User: The target is the response regulator from Agathobacter (the sequence may be one domain of it), and the binder is a nanobody. Residues are counted straight along each chain.

Target sequence: MRVLNIEDDTFKHNDICKALSGCGIKDIEWSNNLADGWKQIKNSIDSNNPYDLIITDMYYPDEPGGREEQSGDVLIDRVIKNKITIPVILCSSVNLKYPEIYGCVYYSRERNWEADMQKLVNSLVAG

Starting nanobody: DVQLQASGGGSVQAGGSLRLSCVASQNPSSLFSIGWYRQVPGSQRERVALIIRDVTAYAGSVEGRFTISRDNAKNSIYLQMNNLKPEDSAVYYCRAVRGTSYWGQGTQVTVSS

The two are predicted to dock like this:
Amino acid sequence: MRVLNIEDDTFKHNDICKALSGCGIKDIEWSNNLADGWKQIKNSIDSNNPYDLIITDMYYPDEPGGREEQSGDVLIDRVIKNKITIPVILCSSVNLKYPEIYGCVYYSRERNWEADMQKLVNSLVAG
Amino acid sequence: DVQLQASGGGSVQAGGSLRLSCVASQNPSSLFSIGWYRQVPGSQRERVALIIRDVTAYAGSVEGRFTISRDNAKNSIYLQMNNLKPEDSAVYYCRAVRGTSYWGQGTQVTVSS
Repeated sequence: MRVLNIEDDTFKHNDICKALSGCGIKDIEWSNNLADGWKQIKNSIDSNNPYDLIITDMYYPDEPGGREEQSGDVLIDRVIKNKITIPVILCSSVNLKYPEIYGCVYYSRERNWEADMQKLVNSLVAG
Repeated sequence: DVQLQASGGGSVQAGGSLRLSCVASQNPSSLFSIGWYRQVPGSQRERVALIIRDVTAYAGSVEGRFTISRDNAKNSIYLQMNNLKPEDSAVYYCRAVRGTSYWGQGTQVTVSS
């Protein structure tokens, strides 16, 4: 299973990798901005080796080296509008629910967000 | 292309209310994410309120005081601001997402103590 995680916080990225390792997933690519993340998604499709899962935060820069922006909703809109069928999980400290994407995880270091993430990922692997 | 035009700013005393309006060139139901942001000179824009589909979210500093809404028939997005405080003084911008971000021009809100 190839996973792309779009996240600008190194500690949160490592936490997500650890949670996915608990599901037996080790092929995790990382982008820290919208422009690169979107390019990686398109390149994966164009090379006929698409990601199996996209995990995105709500807040990360729109360009490399840029200031943090609300970019996750732009990414999700592009995935939907371009009819990209790769499952998307929003993993964010903003507790939002979208029926249009595969799942949402409310990330907080004071709760067991890992169980929520692993449940969603295990359902994909089982299917 | 989405064009946004914000209005309704002005001066008010602390504890007062204002209603901001943003007219979109397209029906807001076709926009993925719509919201209000604010900026004081020398600072970055901060999120105030947003609607993503039918889900709303607010900055903690305005929760319980501000309400975002939309009227699709009027191509309009609103921010009702109650119990205003001097720290709410800023230029307010509306934003919409349709493949990329589109921004309205700002409208000034000034709250005097």

The structures and the binding effects discussed here all come from computation; none has been measured. Round one is S101W, in CDR3. What does S101 do beforehand, and what follows?

Advisor: S101 only grazes V74 of the target. With W101, predicted binding is weaker, so the starting design stays the best so far. The model can't settle on a placement for the variant, so there are no new contacts to read. A likely reason is size: tryptophan is far bulkier than serine, and may not fit here.

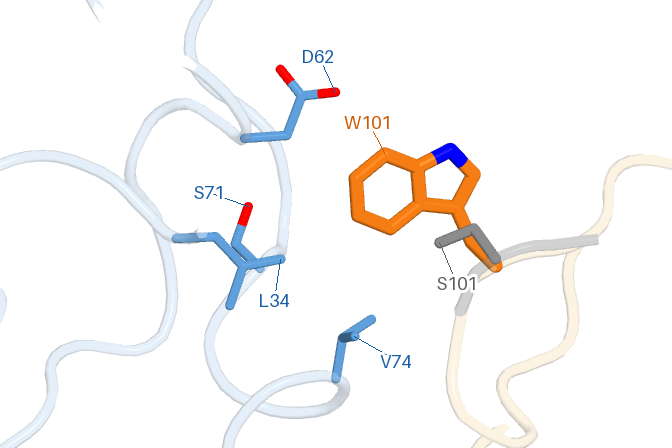
Close-up of S101W, with the old side chain in gray, the new one in orange and the target's L34, D62, S71 and V74 in blue. Here and below, any dashes link polar atoms that lie close in one sampled model; the discussion ignores those that don't recur across predictions.

User: Next is A57D, in CDR2. What does the alanine touch?

Advisor: Very little: A57 skims the target's V94 and L96. The D57 variant is much more likely to bind, by the model, and becomes the best design so far. D57 now rests against L96, but that modest contact doesn't explain so large a gain.

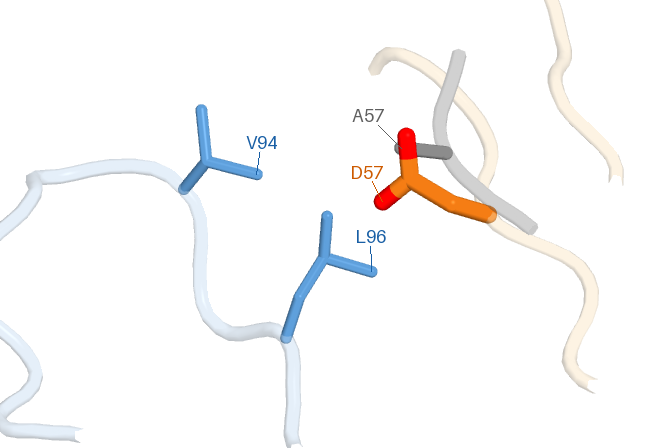
Close-up of A57D beside the target's V94 and L96.

User: So D57 is carried forward. This round tries F32Y in CDR1, which adds one hydroxyl to the ring. What is F32 doing?

Advisor: It lies against D73, I76 and D77 on a target helix and Y98 in a target loop. Predicted binding is far weaker with Y32, and F32 stays. The model finds no placement it trusts, so the contacts can't say why. One possibility is that the polar hydroxyl is poorly accommodated in this version of the binder.

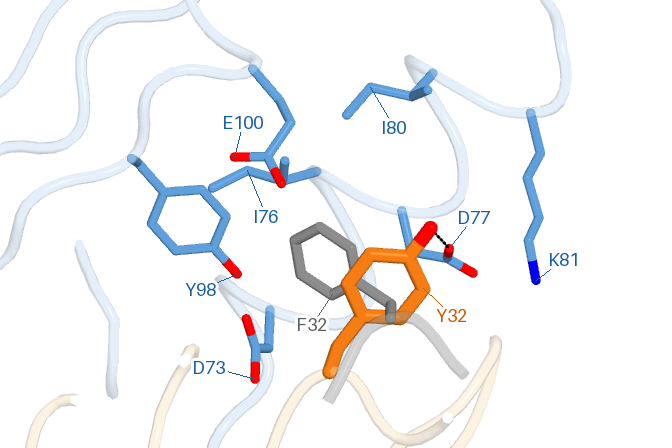
Close-up of F32Y, with the target's D73, I76, D77, I80, K81, Y98 and E100.

User: Now R98Y, in CDR3. Which part of the target does R98 face?

Advisor: K81, and both side chains are positively charged. The mutation makes the design more likely to bind, by the model, and Y98 joins D57 in the best design so far. The binder's Y98 sits against K81. Removing a like-charge clash is the probable benefit, and an aromatic ring is a good neighbor for a lysine.

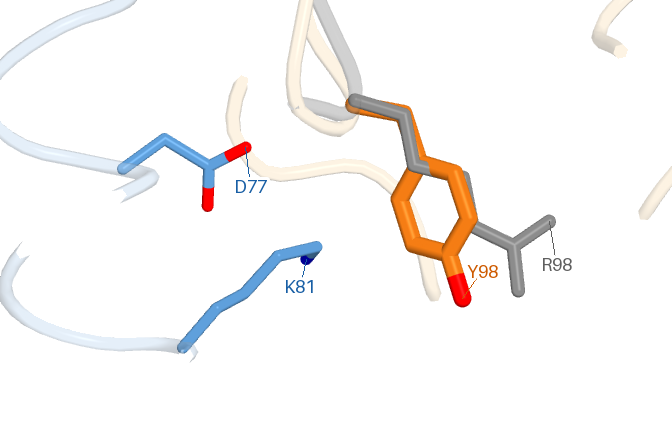
Close-up of R98Y, with the target's D77 and K81.

User: The next round returns to F32Y, this time together with T100F in CDR3. What are the starting contacts?

Advisor: F32 touches the target's D73, I76, D77, I80 and Y98, while T100 just brushes V74 and R78. The pair is more likely to bind, by the model, so Y32 and F100 are both carried forward. Y32 keeps most of its contacts, loses D73, and gains P99, including a hydrogen bond to its backbone. I52 and R53 of the binder now reach P99 too. F100 touches no more than T100 did. The new hydrogen bond may help, but the two mutations came together, and the binder also has Y98 now, so neither can be given the credit.

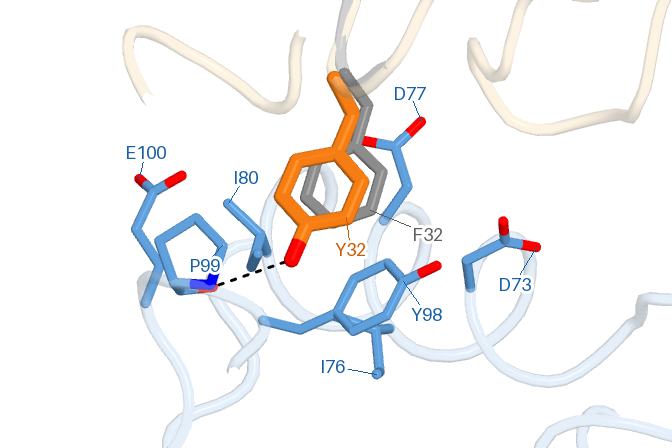
Close-up of F32Y, with the target's D73, I76, D77, I80, Y98, P99 and E100.

User: Then Y98E on the binder. Would a negative charge suit K81, which Y98 rests against?

Advisor: On paper, opposite charges attract. Yet predicted binding is far weaker, and Y98 stays. The model has no settled placement for E98. Charge alone evidently doesn't decide this position; losing the aromatic ring may be what costs.

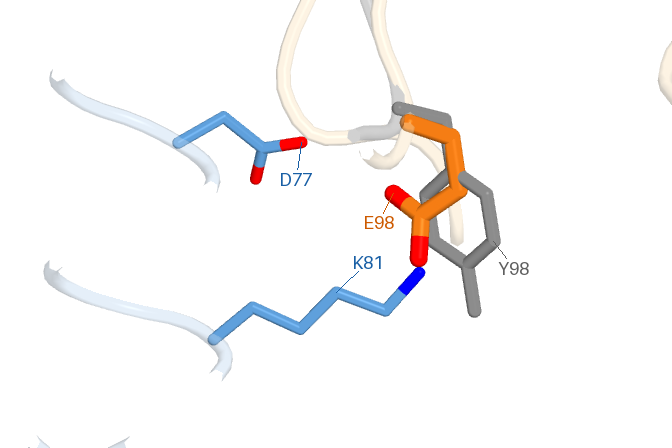
Close-up of Y98E, with the target's D77 and K81.

User: R53H is next, in CDR2. What would the arginine give up?

Advisor: R53 forms a salt bridge with the target's E100 and also touches P99. With H53 the design is much less likely to bind, by the model, so R53 remains. H53 still hydrogen-bonds to E100, but the salt bridge and the P99 contact are gone, and Y32 lets go of P99 as well. Histidine is shorter and mostly uncharged at neutral pH, which probably makes it a poorer partner for E100.

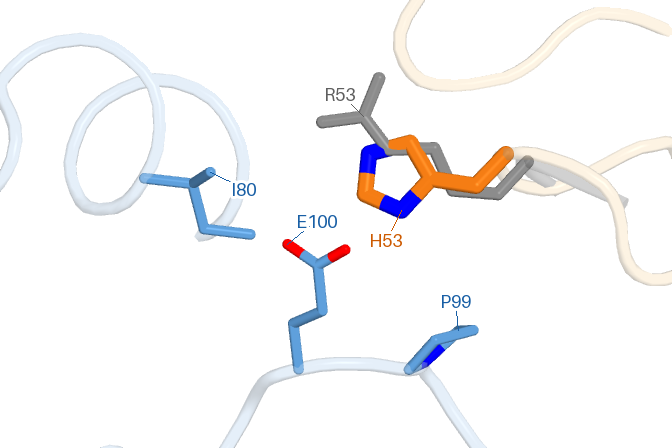
Close-up of R53H, with the target's I80, P99 and E100.

User: What about G99S, in CDR3? Glycine has no side chain to lose.

Advisor: Its backbone does the work, hydrogen-bonding to the target's D77 and R78. Predicted binding drops sharply with S99, and the best design so far is unchanged. No reliable placement emerges. Even a small side chain may crowd this close approach.

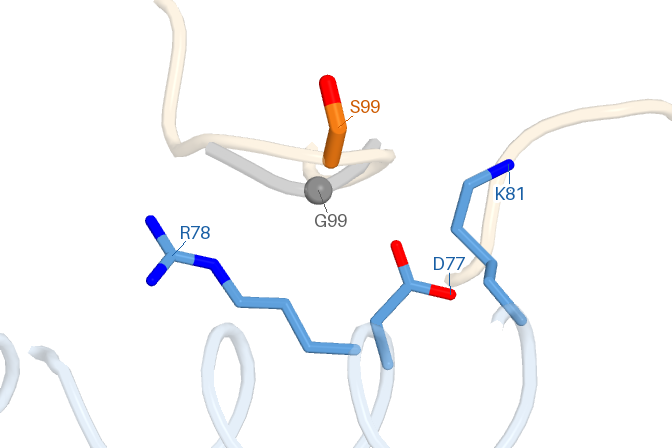
Close-up of G99S, laid onto the earlier design's pose, with the target's D77, R78 and K81.

User: I52F, in CDR2, trades one hydrophobic residue for a larger one. What does I52 hold?

Advisor: It nestles against L96, Y98 and P99 of the target. The variant is much less likely to bind, by the model, and I52 is kept. F52 touches only Y98, while Y32 and R53 both lose P99. The bigger, flat ring seems unable to fill the space that isoleucine fills.

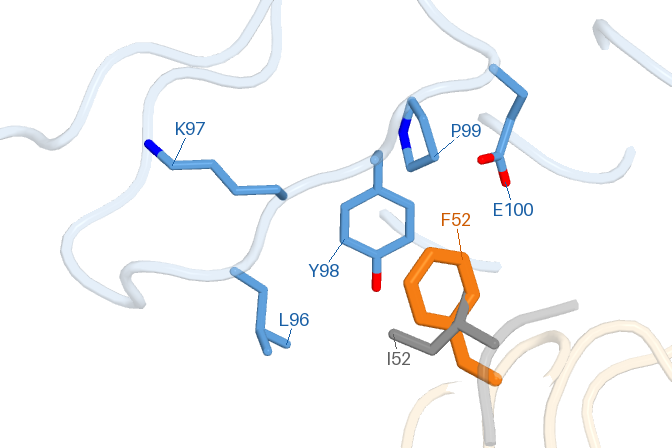
Close-up of I52F, with the target's L96, K97, Y98, P99 and E100.

User: This round pairs V55R in CDR2 with F100S in CDR3. Do the old residues matter much?

Advisor: V55 has no steady contact with the target, and F100 only brushes V74 and R78. Predicted binding is weaker with the pair, so neither is adopted. R55 does gain a salt bridge with E100, a hydrogen bond to the backbone of K97 and contact with P99. Meanwhile Y32 shifts toward E100, losing I76, I80 and its hydrogen bond to P99. The new charge pair may not repay that loss, though the round can't separate the two mutations.

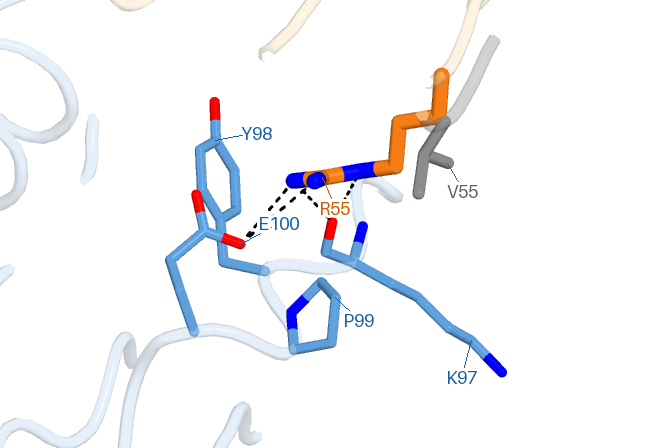
Close-up of V55R, with the target's K97, Y98, P99 and E100.

User: Now Y32R, in CDR1. There are acidic residues nearby, so what would arginine replace?

Advisor: It replaces a ring that touches I76, D77, I80, Y98 and P99 and hydrogen-bonds to the backbone of P99. Predicted binding is much weaker, and Y32 stays. R32 forms salt bridges with D77 and E100 but loses I76 and P99. Those charge pairs apparently don't make up for the aromatic ring in a partly greasy site.

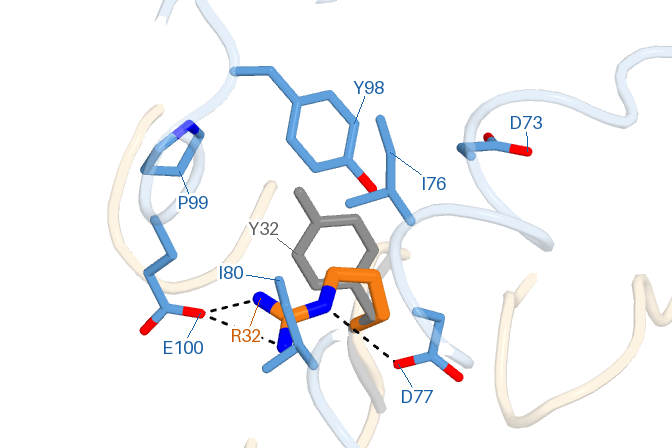
Close-up of Y32R, with the target's D73, I76, D77, I80, Y98, P99 and E100.

User: Next come I52H and F100Y together. What is at stake?

Advisor: Mostly I52's contacts with L96, Y98 and P99, since F100 adds little. The double mutant is less likely to bind, by the model, and is set aside. H52 hydrogen-bonds to the backbone of K97 and keeps Y98, but loses L96 and P99. Y32 swaps its P99 and I76 contacts for D73 and E100. A polar ring is probably a poor stand-in for isoleucine here, although F100Y came along with it.

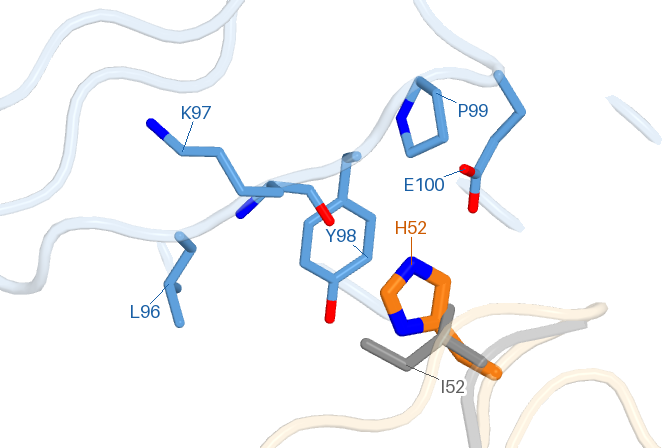
Close-up of I52H, with the target's L96, K97, Y98, P99 and E100.

User: F100D then tests position 100 by itself. Does it matter that a greasy ring becomes an acid?

Advisor: F100 merely grazes V74 and R78. Predicted binding is about the same with D100, so F100 is kept. D100 grazes the same two residues. With so little contact, the side chain's character probably counts for little.

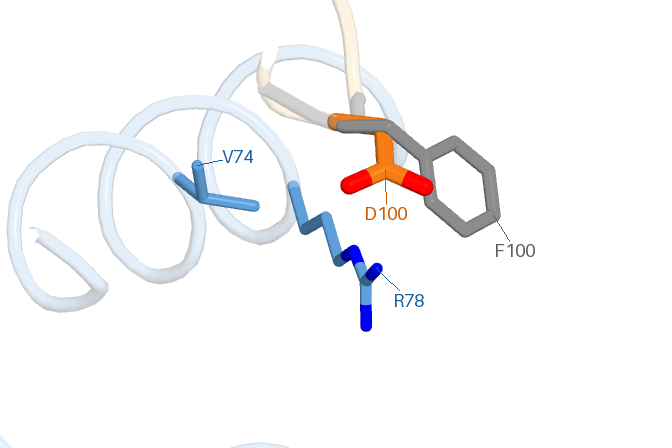
Close-up of F100D, with the target's V74 and R78.

User: The following round combines G99E and F100L, side by side in CDR3. What do they replace?

Advisor: They replace the glycine whose backbone bonds to D77 and R78, and the lightly touching F100. This pair is much less likely to bind, by the model, and isn't carried forward. The model can't place it dependably. G99S alone was also far weaker, so a side chain at 99 is the likelier problem, but this round doesn't isolate it.

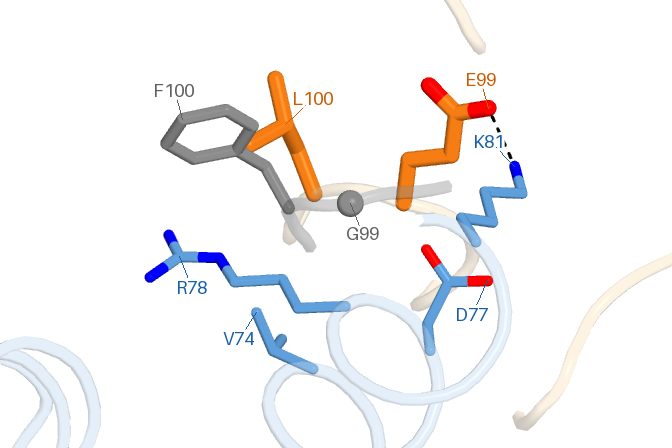
Close-up of G99E and F100L, with the target's V74, D77, R78 and K81.

User: V97T with Y98W is next, also in CDR3. What do the old residues touch?

Advisor: V97 rests against D73, V74 and D77 of the target, and the binder's Y98 against K81. Predicted binding falls steeply, and both old residues stay. Again there is no trustworthy placement. Threonine is more polar than valine and tryptophan is bulkier than tyrosine; either could be at fault.

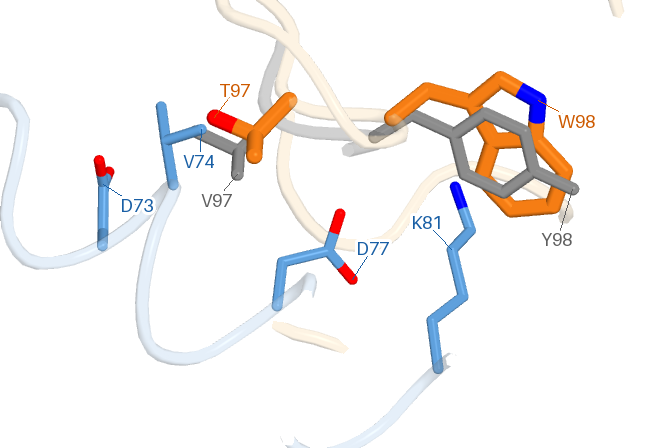
Close-up of V97T and Y98W, with the target's D73, V74, D77 and K81.

User: F100M goes back to the lightly touching position. Is a flexible, greasy chain any different?

Advisor: F100 has only its slight contact with V74 and R78 to lose. The model sees no real difference in binding, and F100 remains. M100 makes the same faint contacts, which fits a position where the side chain matters little.

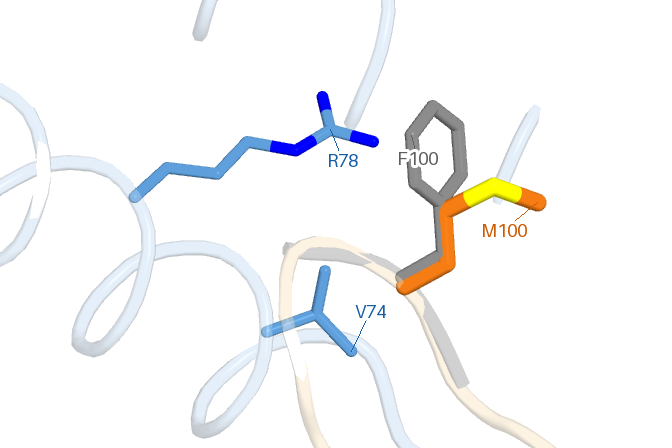
Close-up of F100M, with the target's V74 and R78.

User: R53K and V97A come together now. Lysine keeps the positive charge, so what else could change?

Advisor: R53 has its salt bridge with E100 and its contact with P99, and V97 has D73, V74 and D77. The double mutant is much less likely to bind, by the model, and is dropped. K53 still touches E100, but without the salt bridge or P99. A97 only skims its old neighbors. Y32 and I52 also lose P99, despite a new hydrogen bond from S33 to D73. Alanine's smaller size probably weakens the V97 contact, but the shares of the two mutations are unknown.

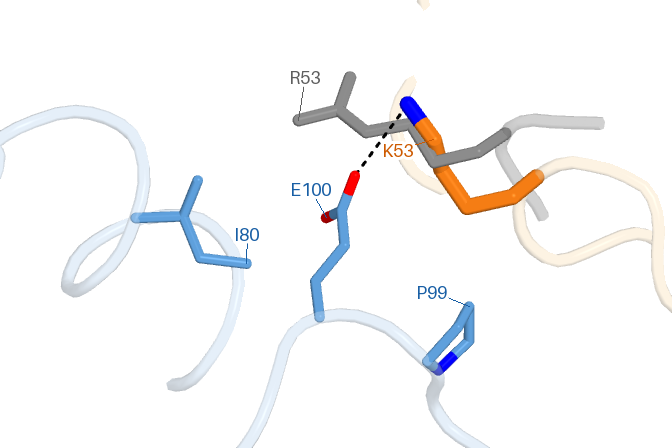
Close-up of R53K, with the target's I80, P99 and E100.

User: D57K reverses the charge at position 57. What does D57 contact?

Advisor: Just L96 of the target. Predicted binding is far weaker, and D57 stays. The binder adopts a different pose, in which K57 touches and hydrogen-bonds to T85. Position 57 seems to disfavor a positive charge, though the contacts don't show why.

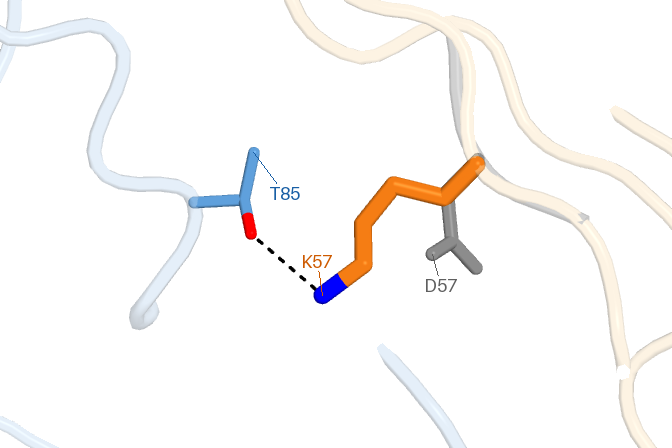
Close-up of D57K, with the old binder laid onto the new pose and the target's T85 drawn.

User: And Y32I with G99A?

Advisor: Y32 contributes its broad contact and the hydrogen bond to P99, and G99 its backbone bonds to D77 and R78. Predicted binding is much weaker, so both residues are kept. The model gives no firm placement. Isoleucine has neither ring nor hydroxyl, and alanine adds a side chain where glycine has none; either may be responsible.

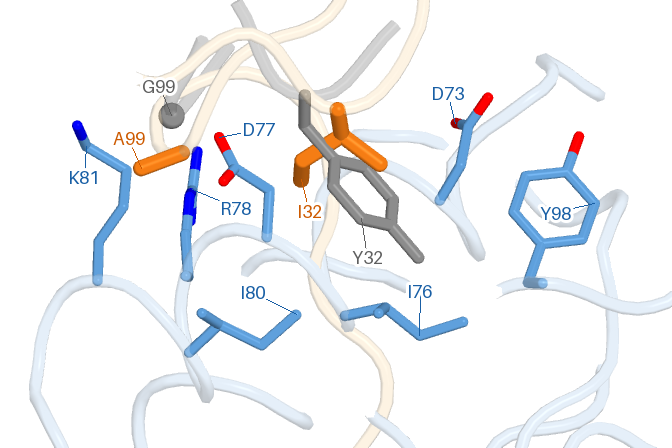
Close-up of Y32I and G99A, laid onto the earlier design's pose, with the target's D73, I76, D77, R78, I80, K81 and Y98.

User: That was the last round. Which design comes out best overall?

Advisor: The one carrying F32Y, A57D, R98Y and T100F. By the model, it is much more likely to bind than the starting nanobody.

Best nanobody: DVQLQASGGGSVQAGGSLRLSCVASQNPSSLYSIGWYRQVPGSQRERVALIIRDVTDYAGSVEGRFTISRDNAKNSIYLQMNNLKPEDSAVYYCRAVYGFSYWGQGTQVTVSS

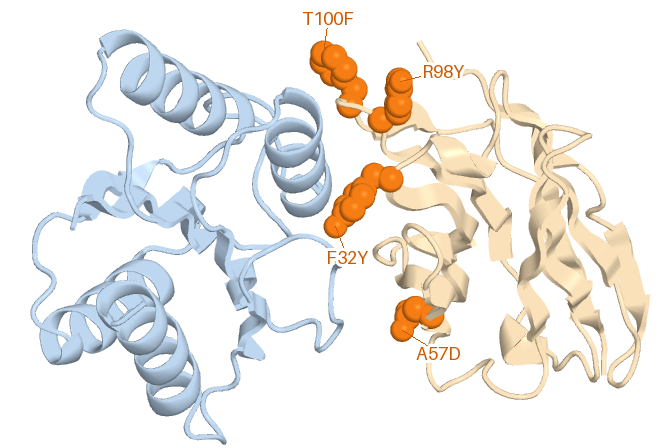
The whole complex, with the target in pale blue, the binder in pale orange and the side chains that differ from the start as orange spheres.

User: So what does this target want from a binder?

Advisor: The predictions favor a binder that covers the helix from D73 to K81 and the loop from L96 to E100 together.

In CDR1, they favor an aromatic residue at 32. Tyrosine is in the best design, but F32Y failed alone in an earlier version, so its value seems to depend on its surroundings. Arginine's salt bridges were no substitute.

In CDR2, they favor isoleucine at 52, against L96, Y98 and P99, and arginine at 53, paired with E100. Aspartate suits 57 better than alanine or lysine, for reasons the contacts leave open.

In CDR3, glycine at 99 looks important: serine alone was far worse, and the pairs containing glutamate or alanine there also failed. Tyrosine at 98 is favored over arginine or glutamate beside K81. Valine at 97 makes good contact, but was only changed alongside other residues. Position 100 is tolerant, with phenylalanine, aspartate and methionine about equal. R95, which pairs with D73, and Y37, which bonds to Q70, also contribute contacts, though neither was varied.

What to avoid, on these predictions, is bulk at 101, any side chain at 99, and new charges bought at the expense of the contacts Y32 and I52 make.